# Tuning a minibinder against a SnoaL-like protein

The target is a SnoaL-like domain-containing protein from an unclassified member of the Halieaceae, and the sequence shown may be just one domain of it.

Target sequence: MKLIHSTILSAMVAMAPLTVYAGHHESEKHAKPNLKNAVDQLMDAFEKESVAMFDDAMAKDSDMVTFGTDASERWVGFDEVRDSFAKQVSAFEVERIDTKSQVIKTSNSGEVAWFSQIVDWHISNNGKSQTVPGIRVTGVLEKRGEHWKIVQFHTSAPVQGQVVEY

Starting binder, 67 residues: MKPGEKYKLIILKDVEERKDEDGKTYYVGKYSIWYFNEEGILVRPPQLTEETSDDPNSFAKIEVEEN

In silico complex, binder last:
Amino acid sequence: MKLIHSTILSAMVAMAPLTVYAGHHESEKHAKPNLKNAVDQLMDAFEKESVAMFDDAMAKDSDMVTFGTDASERWVGFDEVRDSFAKQVSAFEVERIDTKSQVIKTSNSGEVAWFSQIVDWHISNNGKSQTVPGIRVTGVLEKRGEHWKIVQFHTSAPVQGQVVEY
Amino acid sequence: MKPGEKYKLIILKDVEERKDEDGKTYYVGKYSIWYFNEEGILVRPPQLTEETSDDPNSFAKIEVEEN
């Protein structure tokens, strides 16, 4: 099979997204497509069980800190969280991750962004579906050249009741 | 399980290779246990447990137990 690079007809090029910038307000929930794609790539990596997508989403700093839902899940440096990601996606099957209540904001400089969201995990166990609902995910991204990279994320599971009892 | 706990989910998080005192390889399956109420909300923080095996492929990846 031979792949041929073809020139797109000039009429299609005139639809560049530059015409939609007028709606950009930092206090609104509208994120630029590049930023939203970078935010979504974290959960997409889990859903697709793809180490390559995880590697592409992350800043890869040796001093970044990330958190999972378990008490032992604090990873220092990209290598630790990448190893944990690879082990997790090899251990169980993910059918789908549903993201809801997503909010993405940018700093005044446009060089830093942060997000929060709630995710429901739909996983397989011996052909039987299980749902882990209401997982909270937050994170921070930094613009590295022309790309947004995740420099921190945190996941937590809601637990019924008060955190502090007296 | 305690009153108000409807089911628990036992999730394999890691399989770690180790050596015993004779240098023989064995494996540790590291699990997270999640206890849920009827509404699917956690009623305890995730709990950690381990089990060992000579076969790294013997660990169940996920189990559900109902009260």
């Amino acid at each position: 099979m031979k792949l041929i690079h073809s020139t797109i007809l000039s009429a299609m090029v005139a639809m560049a997204p530059l015409t939609v910038y007028a709606g950009h307000h930092e206090s609104e929930k509208h994120a630029k497509p590049n930023l939203k794609n970078a935010v979504d790539q974290l959960m997409d990596a889990f859903e697709k069980e793809s180490v390559a997508m995880f590697d592409d989403a992350m800043a890869k700093d040796s001093d970044m800190v990330t958190f999972g839902t378990d008490a032992s899940e604090r990873w220092v440096g990209f290598d630790e969280v990448r190893d944990s990601f690879a082990k997790q996606v090899s251990a169980f099957e993910v059918e789908r991750i549903d993201t809801k209540s997503q909010v993405i904001k940018t700093s005044n400089s446009g060089e830093v962004a942060w997000f929060s969201q709630i995710v429901d995990w739909h996983i397989s166990n011996n052909g039987k579906s299980q749902t882990v609902p209401g997982i909270r995910v937050t994170g921070v991204l930094e613009k590295r050249g022309e790309h947004w990279k995740i420099v921190q994320f945190h996941t937590s599971a809601p637990v019924q009741g008060q955190v502090v009892e007296y | 399980m305690k009153p108000g706990e409807k089911y628990k989910l036992i999730i394999l998080k890691d399989v770690e290779e180790r050596k015993d005192e004779d240098g023989k390889t064995y494996y540790v399956g590291k699990y997270s246990i999640w206890y849920f109420n009827e509404e699917g909300i956690l009623v305890r923080p995730p709990q950690l447990t381990e089990e060992t095996s000579d076969d790294p492929n013997s660990f169940a990846k996920i189990e559900v137990e109902e009260n």

The site on the target spans a loop from T69 to E73, a helical stretch from S84 to A91 with F92 just beyond it, strand residues between I123 and I135, and a loop from A157 to Q160. All structures and outcomes here are computed, with no affinity measurements behind them. Each mutant is compared with the parent sequence, meaning the best design up to that point. Every mutation is in the binder.

## L48E

What happens when L48, in the binder's third strand, becomes a glutamate?

The modelled interface improves greatly. Leucine only rests against the target's D70 and S72, whereas glutamate keeps that packing and hydrogen-bonds to both the side chain and backbone of S72. These bonds seem to outweigh the cost of placing a negative charge near D70. Elsewhere, binder I11, L12 and K13 gain contact with target I123, A91 and F92 respectively, while binder K61 loses a hydrogen bond to the target's S90 backbone. L48E is carried forward.

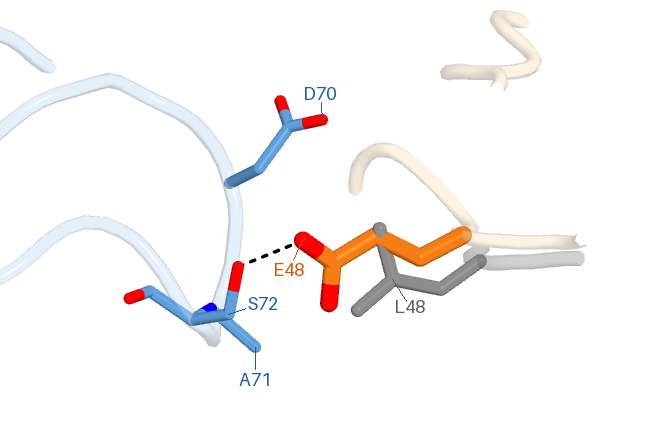
L48E beside target D70, A71 and S72, with the old side chain in gray, the new one in orange and target residues in blue. Here and below, any dashes link polar atoms that lie close in one sampled model; the text follows the consensus of the predictions, so the two can differ.

## R44M

Does it matter if the charged loop residue R44 becomes methionine?

The mutant performs about the same in silico. Either side chain only grazes the target's V159, which suggests that the charge contributes little here. Binder I11 and K13 lose contact with target I123 and F92 at no evident cost. The parent sequence keeps R44.

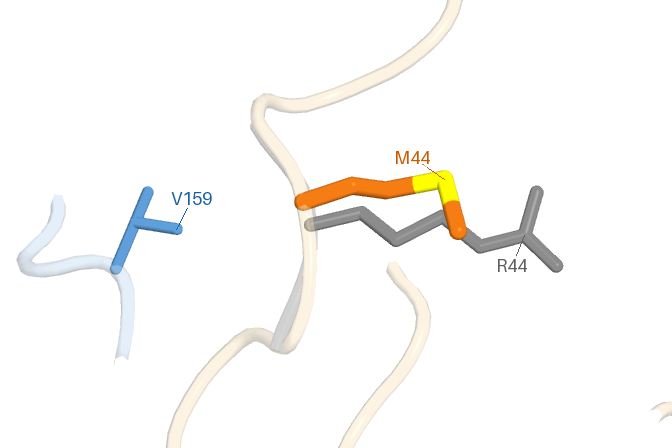
R44M near target V159.

## K61L

How does leucine fare in place of K61, in the loop before the fourth strand?

This mutation is expected to hurt. Both side chains pack against the target's A91, and although the same I11 and K13 contacts disappear as with R44M, their loss was tolerated there. The contacts therefore explain little. One possibility is that lysine's positive charge suits a position near the target's E93. K61 stays.

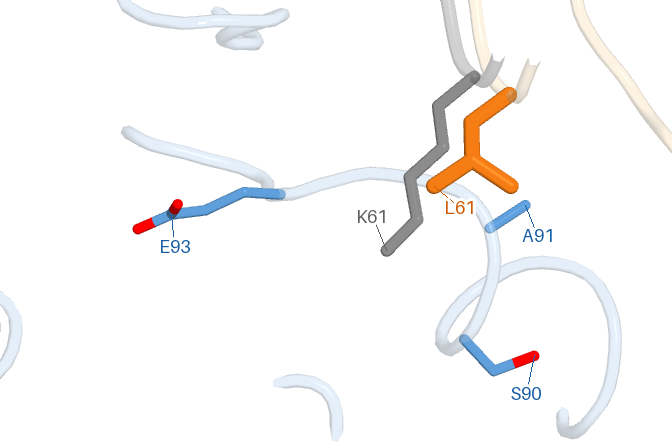
K61L with target S90, A91 and E93.

## W34F

What follows from trading W34, in the second strand, for phenylalanine?

The modelled interface deteriorates. Tryptophan spans the target's T69, V132, I135 and A157, but phenylalanine reaches only V132. The smaller ring probably leaves this largely nonpolar patch underfilled, and W34 is retained.

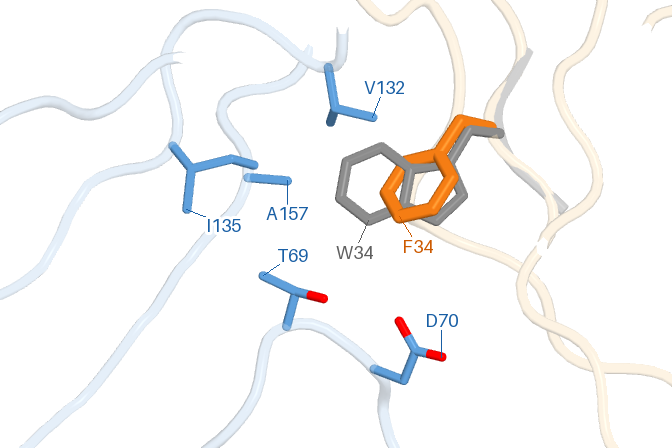
W34F among target T69, D70, V132, I135 and A157.

## D14E

What does lengthening D14, in the first strand, by one methylene do?

The mutant outperforms the parent sequence in silico. Aspartate forms a salt bridge with K87 of the target helix. Glutamate gives that up, still packs against K87 and hydrogen-bonds to S84, while the binder shifts and its I62 leaves target F92. The longer side chain may simply fit the helix better. D14E joins L48E in the parent sequence.

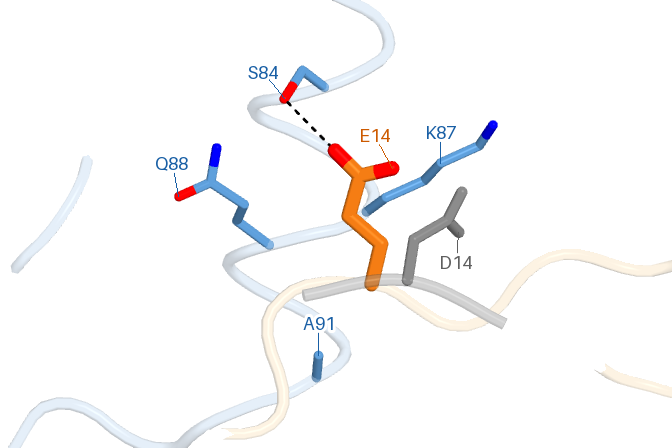
D14E with target S84, K87, Q88 and A91.

## E48I

How does the design respond to a branched, nonpolar isoleucine at position 48?

It underperforms in silico. Isoleucine removes the like-charge pairing with the target's D70 and still packs there, but it loses all contact with S72, hydrogen bonds included. The binder also moves, separating its P46 from target A157. As with leucine, the missing hydrogen bonds are the likely weakness, and E48 remains.

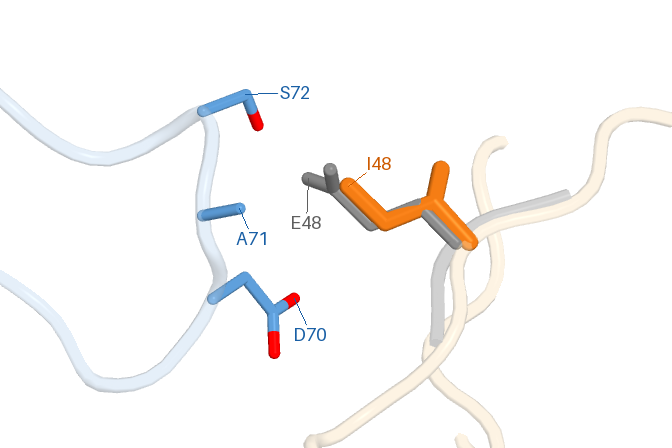
E48I beside target D70, A71 and S72.

## L42W

What is the effect of a bulky tryptophan at loop position 42?

L42W is expected to hurt. Leucine packs against the target's A157 and V159. Tryptophan leaves V159, spreads over V132, I135, A157 and P158, and hydrogen-bonds to the P133 backbone, while the main-chain bond to Q160 survives.

However, the binder shifts: its W34 loses target T69 and I135, and its E14 trades the S84 hydrogen bond for a salt bridge with K87. The two tryptophans appear to compete for one patch, so the local gain comes at a neighbour's expense. L42 is kept.

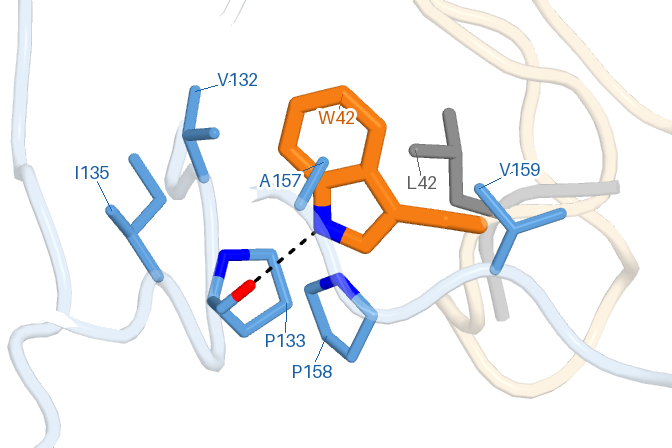
L42W with target V132, P133, I135, A157, P158 and V159.

## P46Y

What happens if the loop proline P46 gives way to tyrosine?

The modelled interface deteriorates sharply. Proline sits against the target's A157, but the mutant cannot be placed reliably on the target, so its contacts are unknown. Tyrosine may be too large for the space, or the loop may depend on proline's rigidity. The parent sequence is unchanged.

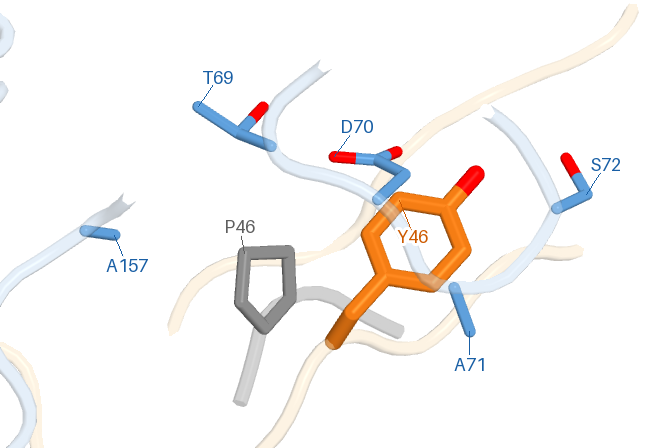
P46Y laid onto the parent sequence's pose, with target T69, D70, A71, S72 and A157.

## I62D

How does aspartate compare with I62 in the fourth strand?

It underperforms by a wide margin in silico. Both residues pack against the target's I123 and N125, and the mutant adds a backbone hydrogen bond to N125. Yet a carboxylate pressed against I123 probably sheds water without finding a charged partner.

The binder also shifts. Its F36 gains target P133, but L12 loses A91, E14 loses its bond to S84, and E48 stops packing on S72 and nears the negative E73. I62D is discarded.

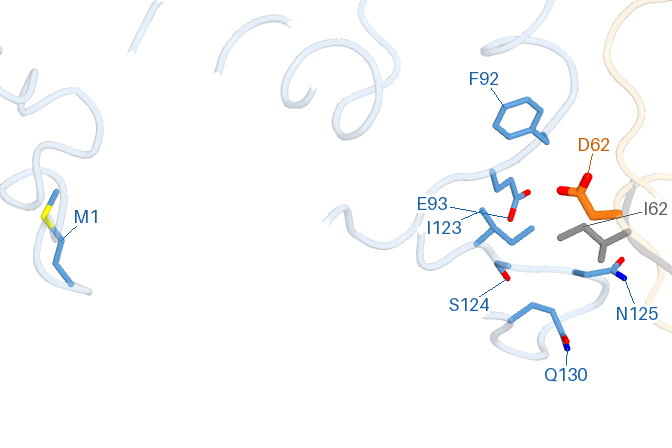
I62D with target M1, F92, E93, I123, S124, N125 and Q130.

## E14R

What comes of reversing the charge at position 14 with arginine?

The modelled interface is about as good as before. The binder moves and loses the hydrogen bond to the target's S84, but arginine still packs against K87. Neither that bond nor a negative charge seems essential, so the advantage over aspartate may lie in a longer chain lying along K87. E14 stays.

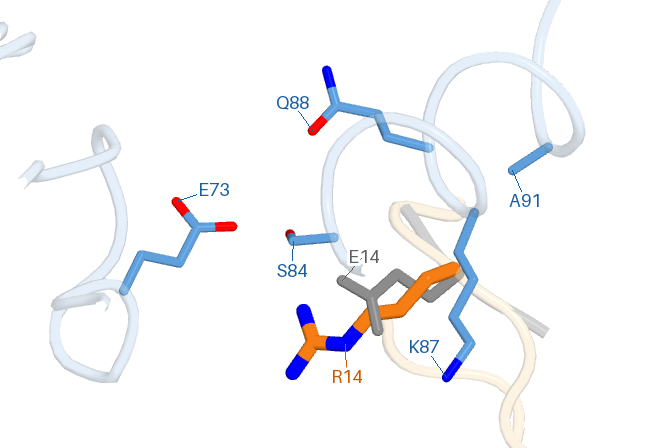
E14R with target E73, S84, K87, Q88 and A91.

## K61Q

How does neutral, polar glutamine do at position 61?

The mutant underperforms in silico. In the current parent sequence, lysine only brushes the target's S90, A91 and E93. Glutamine, in a shifted pose, packs against A91 and N125 and hydrogen-bonds to the A91 backbone. These added contacts do not account for the result, though the loss of positive charge might. K61 is retained.

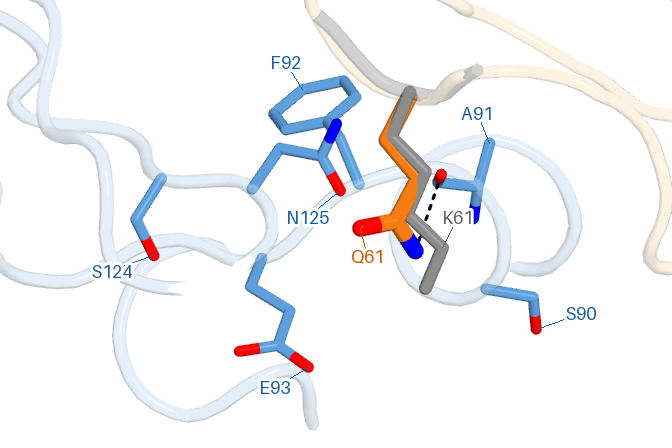
K61Q with target S90, A91, F92, E93, S124 and N125.

## K61Y

And what does an aromatic tyrosine do at the same position?

This mutation is expected to hurt. The binder shifts, and the ring makes only glancing contact with the target's N125. Leucine, glutamine and tyrosine differ widely but all lack lysine's charge, which fits a loose attraction to the target's E93 without proving one. The parent sequence keeps K61.

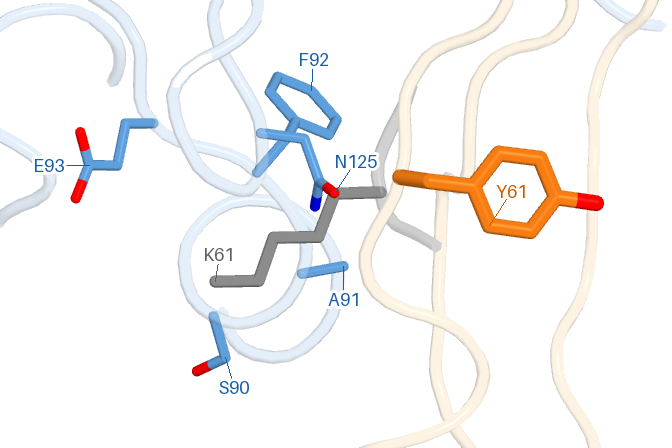
K61Y with target S90, A91, F92, E93 and N125.

## I62V

What does shortening I62 to valine do?

The modelled interface improves. Valine packs against the same target residues, I123 and N125, so the contacts offer no clear reason. Unlike aspartate, it remains nonpolar and suits a strand, and its smaller size may allow a better fit in the shifted pose. I62V is carried forward with D14E and L48E.

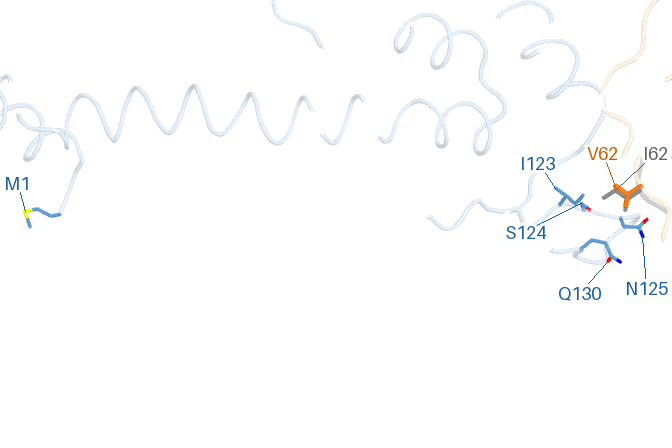
I62V with target M1, I123, S124, N125 and Q130.

## E48I with V62 in place

How does isoleucine at position 48 fare now that position 62 is valine?

It again underperforms in silico. This time isoleucine packs against both D70 and S72 of the target, yet it cannot hydrogen-bond to S72. That strengthens the inference that glutamate's polar contacts matter more than packing alone. E48 stays.

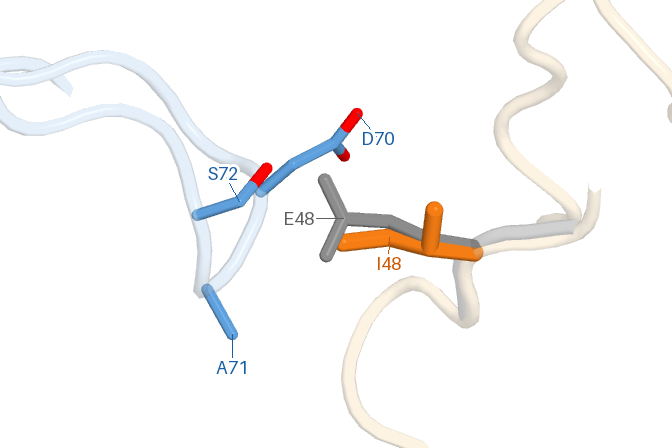
E48I beside target D70, A71 and S72.

## K13Y

What follows when K13, in the first strand, becomes tyrosine?

K13Y is expected to hurt badly. Lysine forms salt bridges with the target's D70 and E73 and packs against Q88, whereas the mutant yields no dependable model of the complex. Losing the positive charge at this acidic loop is a plausible cause, though the ring's bulk may contribute. K13 is kept.

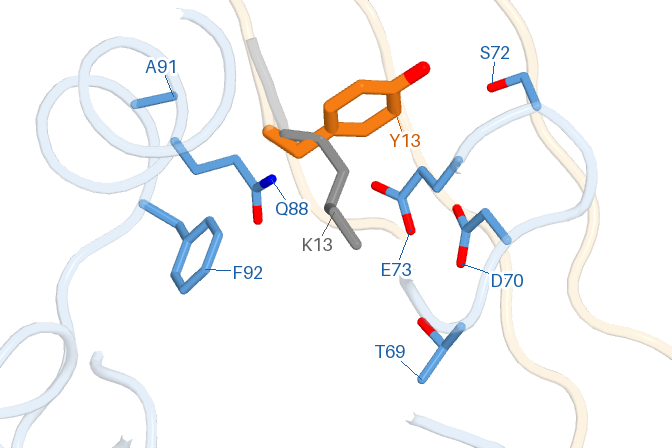
K13Y laid onto the parent sequence's pose, with target T69, D70, S72, E73, Q88, A91 and F92.

## P45K

What is the effect of lysine in place of the loop proline P45?

The modelled interface deteriorates. Both residues just skim the target's V159, and binder K13 gains contact with target F92, so the contacts leave the decline unexplained. Proline may help hold the loop that carries L42 and P46 in shape. P45 remains.

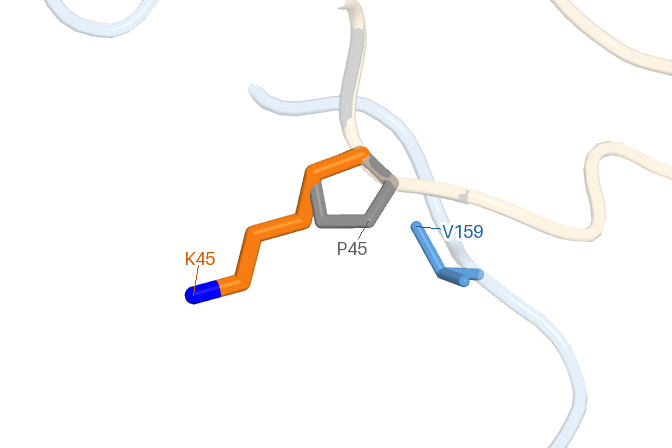
P45K near target V159.

## The resulting design

The best design overall is D14E/L48E/I62V. It far outperforms the starting binder in silico, and its interface is predicted with confidence.

Final sequence: MKPGEKYKLIILKEVEERKDEDGKTYYVGKYSIWYFNEEGILVRPPQETEETSDDPNSFAKVEVEEN

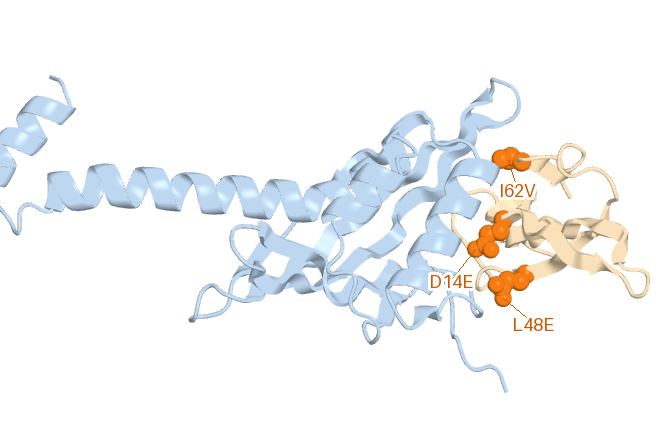
The whole final complex, with the target in pale blue, the binder in pale orange and the side chains that differ from the start as orange spheres.

## What this target wants from a binder

At the target's acidic loop, the predictions favor a lysine at binder position 13 to pair with D70 and E73, and a glutamate at 48 to hydrogen-bond with S72. Along the target helix, they favor a long side chain at 14 against K87, with glutamate and arginine about equal.

On the nonpolar surfaces, they favor tryptophan at 34 to cover the target's T69, V132, I135 and A157, a moderately sized leucine at 42 beside V159, and a compact valine at 62 against I123 and N125. Lysine at 61 and the prolines at 45 and 46 are preferred despite their sparse contacts, while position 44 tolerates methionine. The final model also has hydrogen bonds from binder S32 to target D70 and from binder N37 to target Q160, but neither position was varied.

The predictions weigh most heavily against tyrosine at 13 or 46, aspartate at 62 and leucine at 48. They also discourage isoleucine at 48, a smaller ring at 34, tryptophan at 42, lysine at 45 and the uncharged replacements tried at 61. Extra contacts alone do not make a better modelled interface, since a new side chain must also suit the local chemistry and leave its neighbours well seated.